User: A phenylalanine on one of the target's strands offers its backbone to a binder strand, with a helix and a short loop alongside. What is this protein?

Expert: It is a glyoxalase/bleomycin resistance/extradiol dioxygenase family protein from Xanthocytophaga, possibly a single domain of it. All structures and binding effects here are computed by prediction, not measured in a laboratory.

User: The target sequence is: MEFRTIVIRSSNISVVAEFYSKLGLIFEYHQHGNGAFHYACTLKNITFEIYPLLKSQTTADTSTRLGIAIENFDTVLTAFSPEQILKAPHQTEWGEVAIVQDPDGRKIEIYRT

The starting minibinder, 84 residues long, is: GVLRRYRDRTRPADPDRRLAPSETRILHAGVVLVVERLPDGRARLLYVGPASNPAERARFPDGPVIPYTREALAEVVAEFAALR

Co-folded model of the target and the binder:
């Protein structure tokens, strides 16, 4: 069993995709069939996608939390503003982690590989 | 690098124009690329610029052709970042 797709939704997909692109992700802007245009990237076997809000949504879901392990930890963190860094690198029982906040307000855990 | 023959920035691209069916917008490390997918699977670079400021570099109607791979796209972005 493995994750295949993760979708998040945003009122401003370009701003949110720019944020995640700073982690080293490469997004393509495209459309599947007659669906909405969105940003998508592929990480090995996982597709990570950023879609516009559904018509039934007025705000993005900000309670979702993502944990991402990266190789260029120190370099990546320099790409974020101080306001985006909620918690500086620190040790936890799961390894060294920093916490950043995406433009919709989601907390993103960045782990040193 | 592929940007060594970069054209003059005095002719800005229209960042809001609709993409042609063969064109793809790529976003990596805060940089936007637009490429034309070629029949042989390679890509012609049409546009490169910062995502936060889309008023930017001129289009490359005869831009460099690169492999359409994550590695080649990342190399273009790294070259652009080094020129800024």
């Amino acid at each position: 069993m493995e994750f295949r797709t993760i979708v998040i939704r945003s009122s401003n997909i370009s701003v949110v995709a720019e944020f995640y692109s700073k982690l080293g992700l490469i997004f393509e802007y495209h459309q599947h069939g007659n669906g909405a245009f969105h940003y998508a990237c592929t990480l090995k076997n996982i597709t990570f996608e950023i879609y516009p809000l559904l018509k039934s949504q007025t705000t993005a879901d900000t309670s979702t939390r993502l944990g991402i392990a990266i190789e260029n930890f120190d370099t990546v963190l320099t790409a974020f503003s101080p306001e985006q860094i909620l918690k500086a690198p620190h040790q936890t029982e799961w390894g060294e982690v920093a916490i950043v906040q995406d433009p919709d307000g989601r907390k993103i855990e960045i782990y040193r590989t | 690098g592929v940007l060594r023959r970069y054209r003059d920035r005095t002719r800005p691209a229209d960042p809001d124009r609709r993409l042609a069916p063969s064109e793809t917008r790529i976003l990596h490390a805060g940089v936007v690329l637009v490429v034309e997918r070629l029949p042989d699977g390679r890509a012609r670079l049409l546009y490169v610029g910062p995502a936060s400021n889309p008023a930017e570099r001129a289009r490359f109607p005869d831009g460099p052709v690169i492999p359409y791979t994550r590695e080649a796209l990342a190399e273009v972005v790294a070259e652009f970042a080094a020129l800024r």

How do they meet?

Expert: Binder Arg25 and Leu27 pair through their backbones with target Tyr29 and Phe27. The binder's following turn, Ala29 and Gly30, hydrogen-bonds to Ser21 on the target helix. Each variant is compared with the template, meaning the best design so far.

User: What happens with Tyr6 to Phe and Leu27 to Met?

Expert: Predicted binding is improved, and this becomes the template. Binder position 6 has no lasting target contact either way. Met27 keeps leucine's backbone pairing and its packing against target Ala17, Glu18 and Tyr39. A flexible, unbranched chain may fit better there, but the contacts do not show why, and neither edit is isolated.

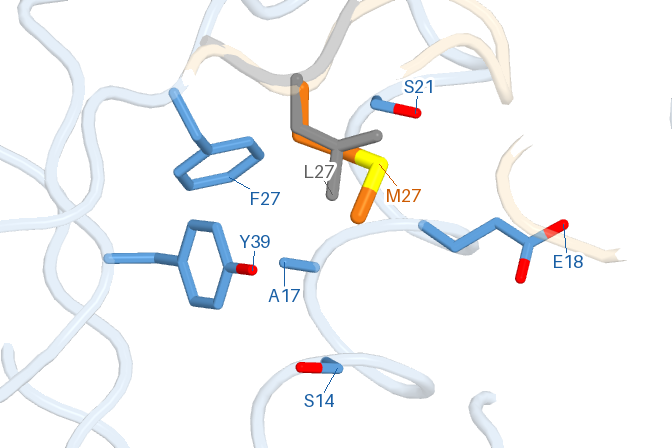
Leu27 to Met near target Ala17, Glu18 and Tyr39, with the old side chain gray, the new one orange and target residues blue. The close-ups each come from a single predicted structure, whose polar contacts are dashed; the text counts only contacts that most of the models share.

User: And Leu19 to Ala, Arg25 to Met and Leu73 to Val?

Expert: This is a poorer predicted binder. The binder's loop residue 19 stops grazing target Tyr29, and its Ile26 leaves target Glu28. These losses may outweigh the added packing of Met25 on target Tyr39 and of helix residue Val73 on target Ile26.

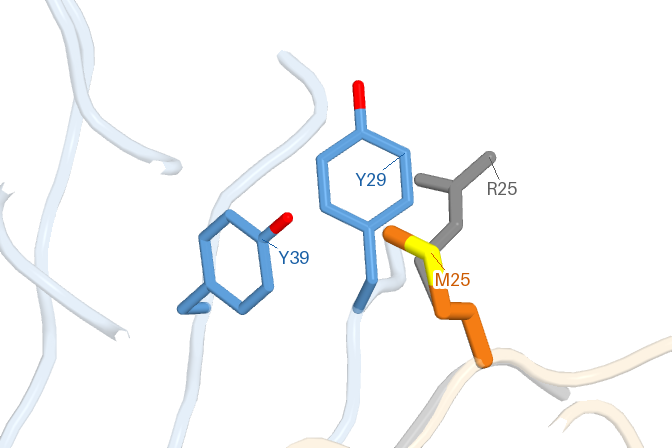
Arg25 to Met beside target Tyr29 and Tyr39.

User: What about Arg25 to Met alone?

Expert: Predicted binding is essentially unchanged, so the template stays. Met25 keeps the strand pairing and lies against target Tyr29 and Tyr39, while binder Arg70 loses a hydrogen bond to target Thr42's backbone. The previous setback therefore probably involves the other two edits.

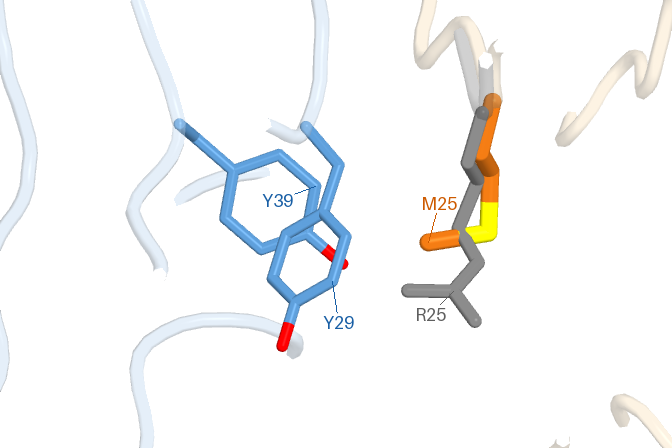
Arg25 to Met with target Tyr29 and Tyr39.

User: How about Leu19 to Val, Arg25 to Gln and Met27 to Leu?

Expert: The variant is predicted to bind more weakly. Gln25 preserves arginine's contacts, but Val19 no longer reaches target Tyr29, and Leu27 trades target Glu18 for Ser21. Either shift could contribute.

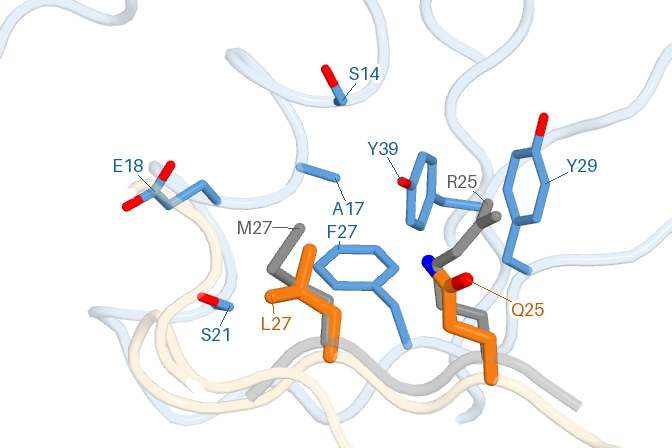
Met27 to Leu and Arg25 to Gln near target Glu18, Ser21, Tyr29 and Tyr39.

User: What of Arg25 to Lys, Tyr68 to Arg and Arg70 to Ala?

Expert: Predicted binding is greatly reduced, with no reliable placement of the binder. In the template, binder Tyr68 packs against and hydrogen-bonds to target Glu28, while Arg70 touches target Ile26 and Thr42. Removing both supports may be the cause, though Lys25 cannot be excluded.

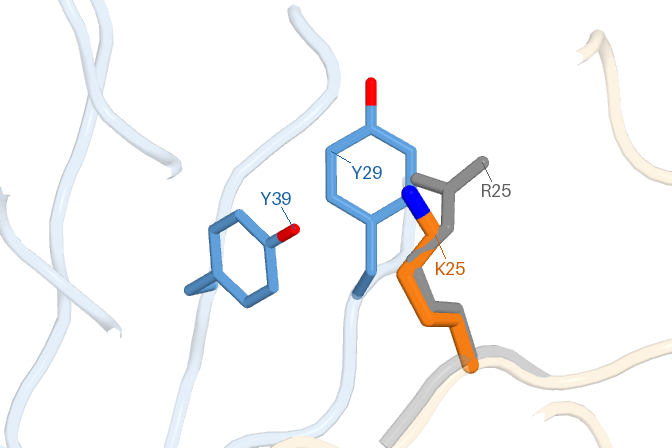
Arg25 to Lys by target Tyr29 and Tyr39.

User: And Met27 to Val with His28 to Gln?

Expert: It is a much poorer predicted binder. Short Val27 still reaches target Tyr39 but not Ala17 or Glu18. Its strand neighbor Gln28 loses histidine's packing on target Gly24 and hydrogen bond to target Leu25's backbone. Binder Ile26 and Arg70 also lose packing, suggesting a generally looser fit.

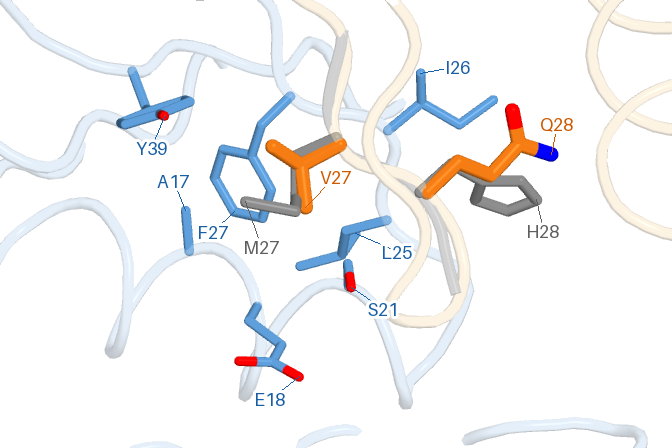
Met27 to Val and His28 to Gln near target Ala17, Glu18, Leu25 and Tyr39.

User: What does Ala29 to Lys do?

Expert: It is predicted to bind more tightly and becomes the template. This turn residue keeps its backbone hydrogen bonds to target Ser21 and now also rests against target Gly24. Lysine's long hydrocarbon stem plausibly covers surface that alanine cannot reach.

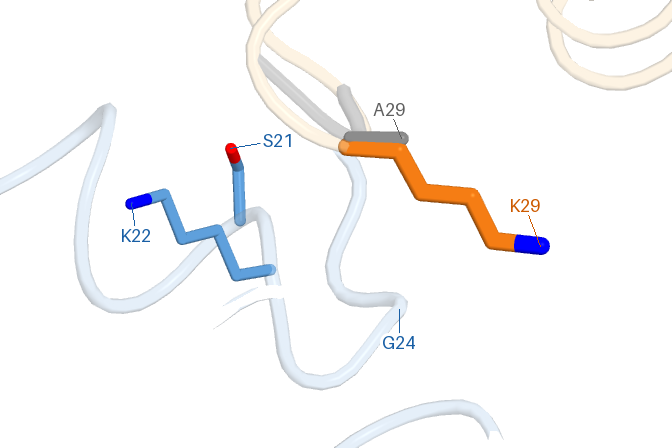
Ala29 to Lys beside target Ser21, Lys22 and Gly24.

User: How do Ile26 to Val, Ala51 to Leu and Ala81 to Glu fare?

Expert: Predicted binding is greatly improved, and all three enter the template. In a binder loop, Ala51 touches only target Glu18, whereas Leu51 spans Ser14, Val15 and Glu18. That nonpolar cover on the helix is a likely contributor, though not isolated. Binder Val26 gives up packing on target Glu28, and Glu81 has no persistent contact.

Elsewhere, binder Asp16 and Arg25 gain hydrogen bonds to target Ser14 and Tyr39 respectively, Met27 reaches Ser14, and Lys29 leaves target Gly24.

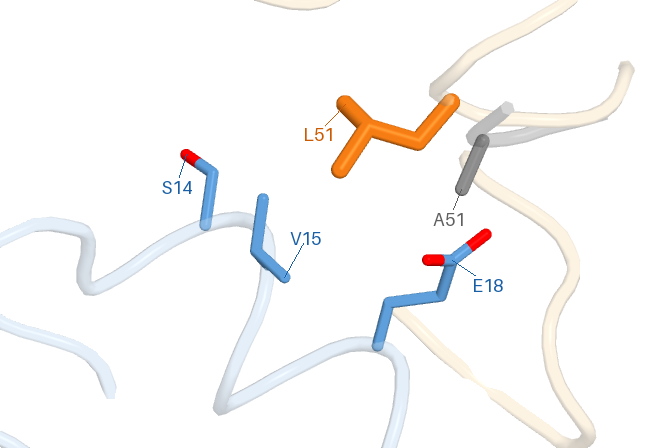
Ala51 to Leu against target Ser14, Val15 and Glu18.

User: What about Gly30 to Trp?

Expert: The variant is predicted to bind far more weakly and finds no dependable position. Binder Gly30 hydrogen-bonds to target Ser21 through its backbone. A bulky ring may crowd the helix, or the turn may need a shape that glycine adopts most easily.

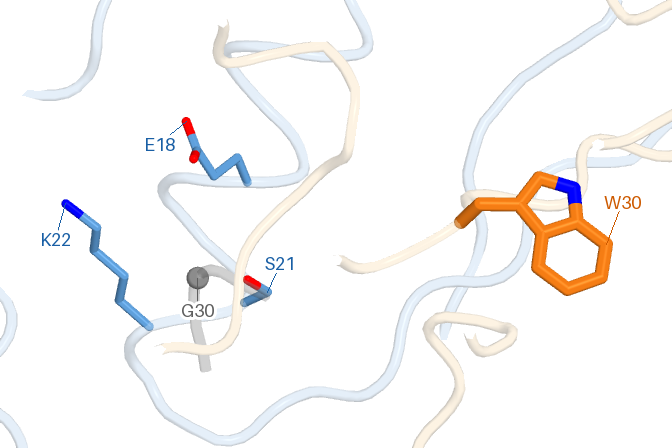
Gly30 to Trp, overlaid on the template's pose, near target Glu18, Ser21 and Lys22.

User: And Met27 to Leu by itself?

Expert: Predicted binding is sharply reduced. Leu27 retains the backbone pairing and contacts with target Ala17, Glu18 and Tyr39, but misses Ser14. Methionine's longer reach seems to matter in this template, even against an equally hydrophobic replacement.

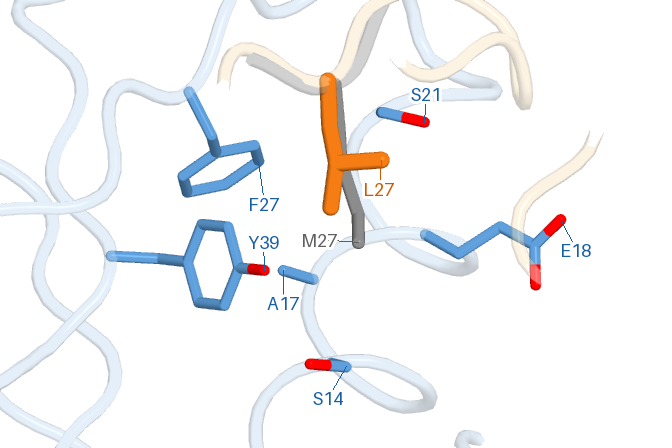
Met27 to Leu among target Ser14, Ala17, Glu18 and Tyr39.

User: What comes of Gly30 to His, Arg37 to Tyr and Arg70 to Val?

Expert: This is a far poorer predicted binder, and its placement is uncertain. In the template, binder Arg37, on the second strand, only grazes target Glu28, and Arg70 lies against target Ile26. Replacing Gly30 may again disturb the turn, but the three edits cannot be separated.

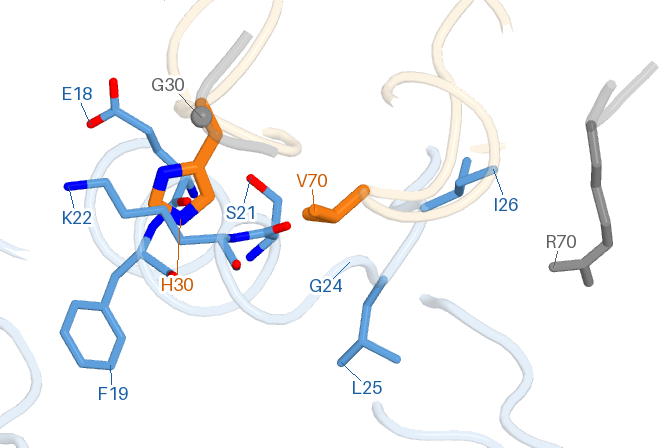
Gly30 to His and Arg70 to Val, overlaid on the template's pose, near target Ser21 and Ile26.

User: How about Arg25 to Met, Met27 to Leu and His28 to Phe?

Expert: Predicted binding is strongly reduced. Met25 loses arginine's packing and hydrogen bond with target Tyr39, and Leu27 again misses target Ser14. Phe28 packs like histidine but lacks the ring nitrogens to bond with the backbone of target Gly24 and Leu25. New contacts from binder Arg70 and Leu73 apparently do not compensate.

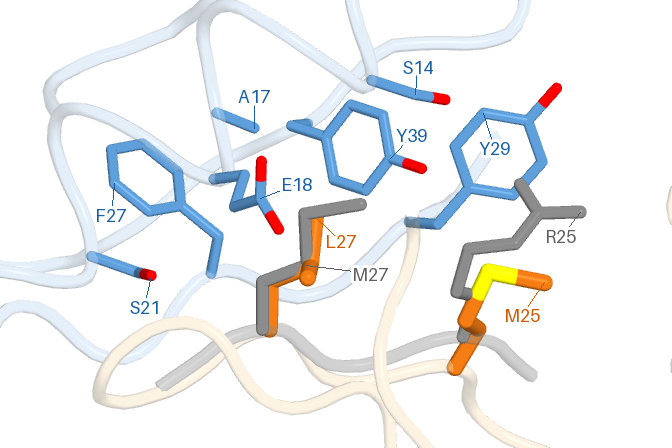
Met27 to Leu and Arg25 to Met near target Ser14, Tyr29 and Tyr39.

User: And Met27 to Asp with Leu51 to Gln?

Expert: It is predicted to bind much more weakly, without a trustworthy docked arrangement. Both nonpolar side chains covering the target helix become polar. Asp27 would also bring a negative charge near target Glu18, which is probably unfavorable.

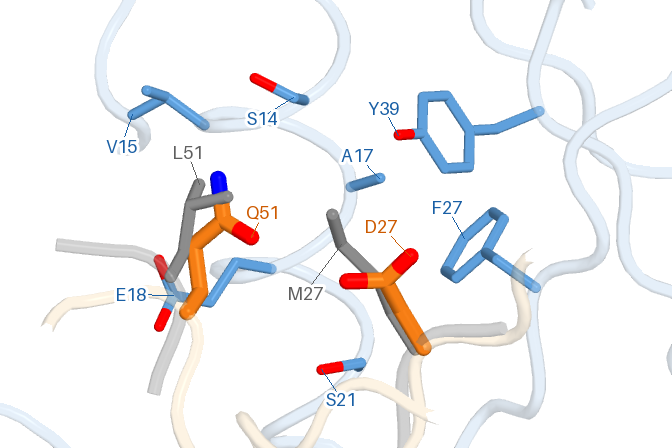
Met27 to Asp and Leu51 to Gln near target Ser14, Val15 and Glu18.

User: What about Leu19 to Pro, His28 to Phe and Lys29 to Ala?

Expert: The result is a much poorer predicted binder. Pro19 touches target Phe37 as well as Tyr29, and Ala29 keeps the bonds to target Ser21. Phe28 again forfeits the hydrogen bonds to target Gly24 and Leu25, a plausible cost, although Lys29's earlier benefit may be lost too.

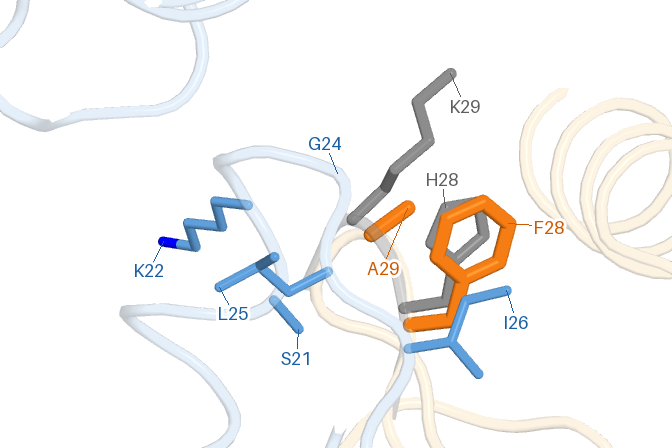
His28 to Phe and Lys29 to Ala near target Ser21, Gly24 and Leu25.

User: What does Asp16 to Tyr do?

Expert: Predicted binding is reduced. This binder loop position exchanges a hydrogen bond to target Ser14 for simple packing. The serine hydroxyl appears better served by a compact carboxylate than by an aromatic ring.

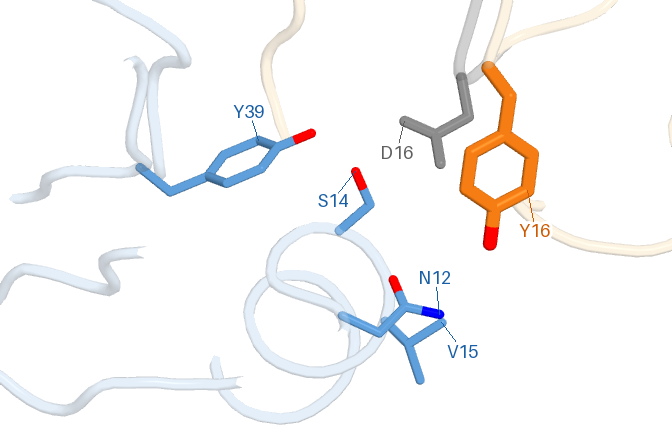
Asp16 to Tyr near target Asn12, Ser14 and Val15.

User: And Asp16 to Asn with Leu51 to His?

Expert: The pair is predicted to bind far more weakly. His51 keeps leucine's neighbors and adds a hydrogen bond to target Glu18, and binder Arg37 gains a salt bridge with target Glu28. However, Asn16 only brushes target Ser14. Losing that bond, or putting a polar ring against target Val15, may outweigh the additions.

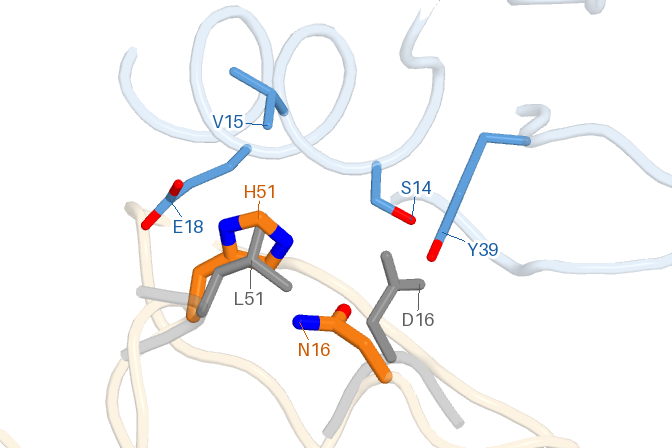
Leu51 to His and Asp16 to Asn by target Ser14, Val15 and Glu18.

User: How do Met27 to Phe, Lys29 to Gln and Arg70 to Leu fare?

Expert: They give a poorer predicted binder. All three positions keep their contacts, including Phe27's with target Ser14. Binder Arg25 stops packing against target Tyr39 while Val26 gains target Glu28, which offers no clear explanation.

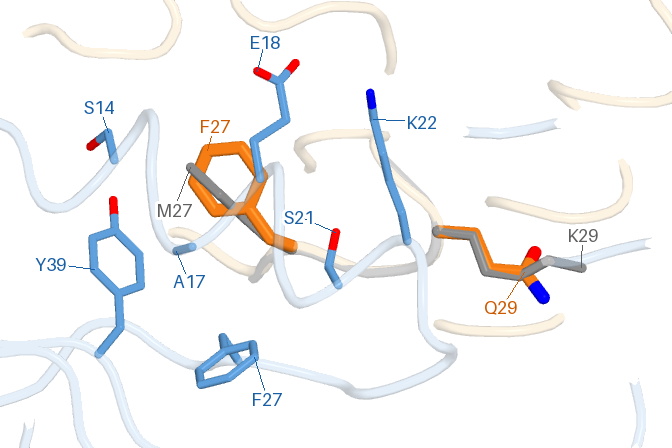
Met27 to Phe and Lys29 to Gln near target Ser14, Ser21 and Tyr39.

User: What about His28 to Gln alone?

Expert: Predicted binding is greatly reduced. Gln28 still packs against target Gly24 and Ile26 and bonds to Gly24's backbone, but the bond to target Leu25 disappears. Histidine's rigid ring probably positions its polar atoms better than a flexible amide can.

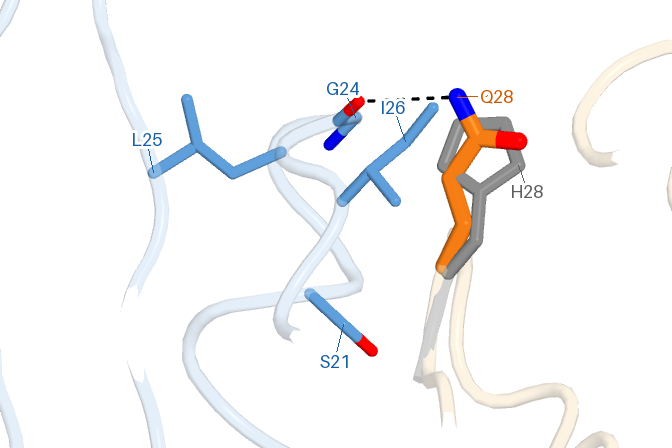
His28 to Gln beside target Gly24, Leu25 and Ile26.

User: And Asp16 to Ile, Met27 to Ile and His28 to Asn?

Expert: This variant is predicted to bind much more weakly. Ile16 cannot hydrogen-bond to target Ser14, and branched Ile27 misses both Ser14 and Ala17. Asn28 keeps both hydrogen bonds to the target backbone but no longer packs on Gly24. Any of these losses could matter.

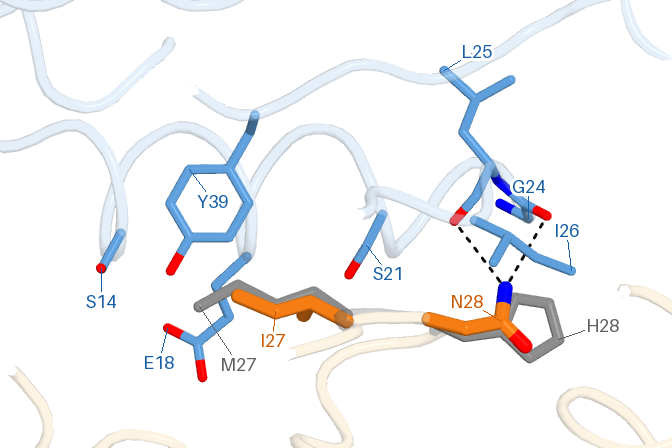
Met27 to Ile and His28 to Asn near target Ser14, Gly24, Leu25 and Tyr39.

User: Which design is best overall?

Expert: The template carrying Tyr6 to Phe, Ile26 to Val, Leu27 to Met, Ala29 to Lys, Ala51 to Leu and Ala81 to Glu. It is a far better predicted binder than the start, with a confidently modelled interface.

Its sequence is: GVLRRFRDRTRPADPDRRLAPSETRVMHKGVVLVVERLPDGRARLLYVGPLSNPAERARFPDGPVIPYTREALAEVVAEFEALR

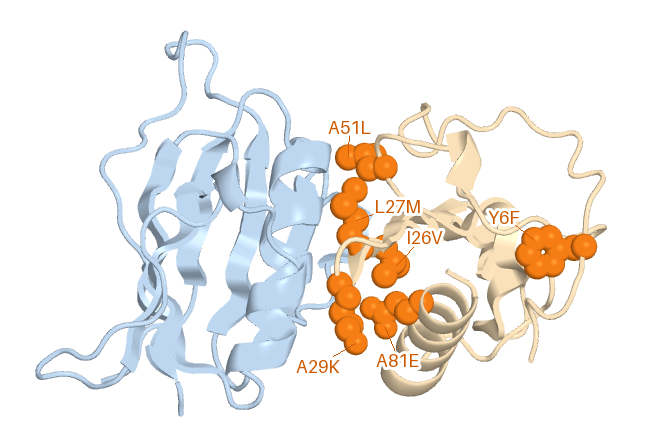
The final complex, with the target pale blue, the binder pale orange and side chains that differ from the start as orange spheres.

User: What does this target want from a binder?

Expert: The predictions favor a strand paired with target Phe27 and Tyr29, with side chains covering the neighboring helix. At binder position 27 they favor long, unbranched methionine, reaching target Ser14, Ala17, Glu18 and Tyr39. Nonpolar Leu51 covers the helix around target Val15, though its contribution is never isolated. Binder His28 suits the loop at target Gly24 and Leu25, apparently by combining ring packing with two hydrogen bonds.

In the binder's turn beside target Ser21, lysine is favored over alanine at 29 and glycine is preferred at 30. Binder Asp16 supplies a hydrogen bond to target Ser14. Binder Leu19 and Arg25 meet target Tyr29, while Tyr68 and Arg70 support the contact with target Glu28 and Ile26. Methionine is tolerated at binder position 25 in an earlier template.

The predictions argue against branched or acidic residues at binder position 27, bulk at 30, and replacing His28 or Asp16. Extra polar contacts alone do not ensure better predicted binding when they come with the loss of existing ones.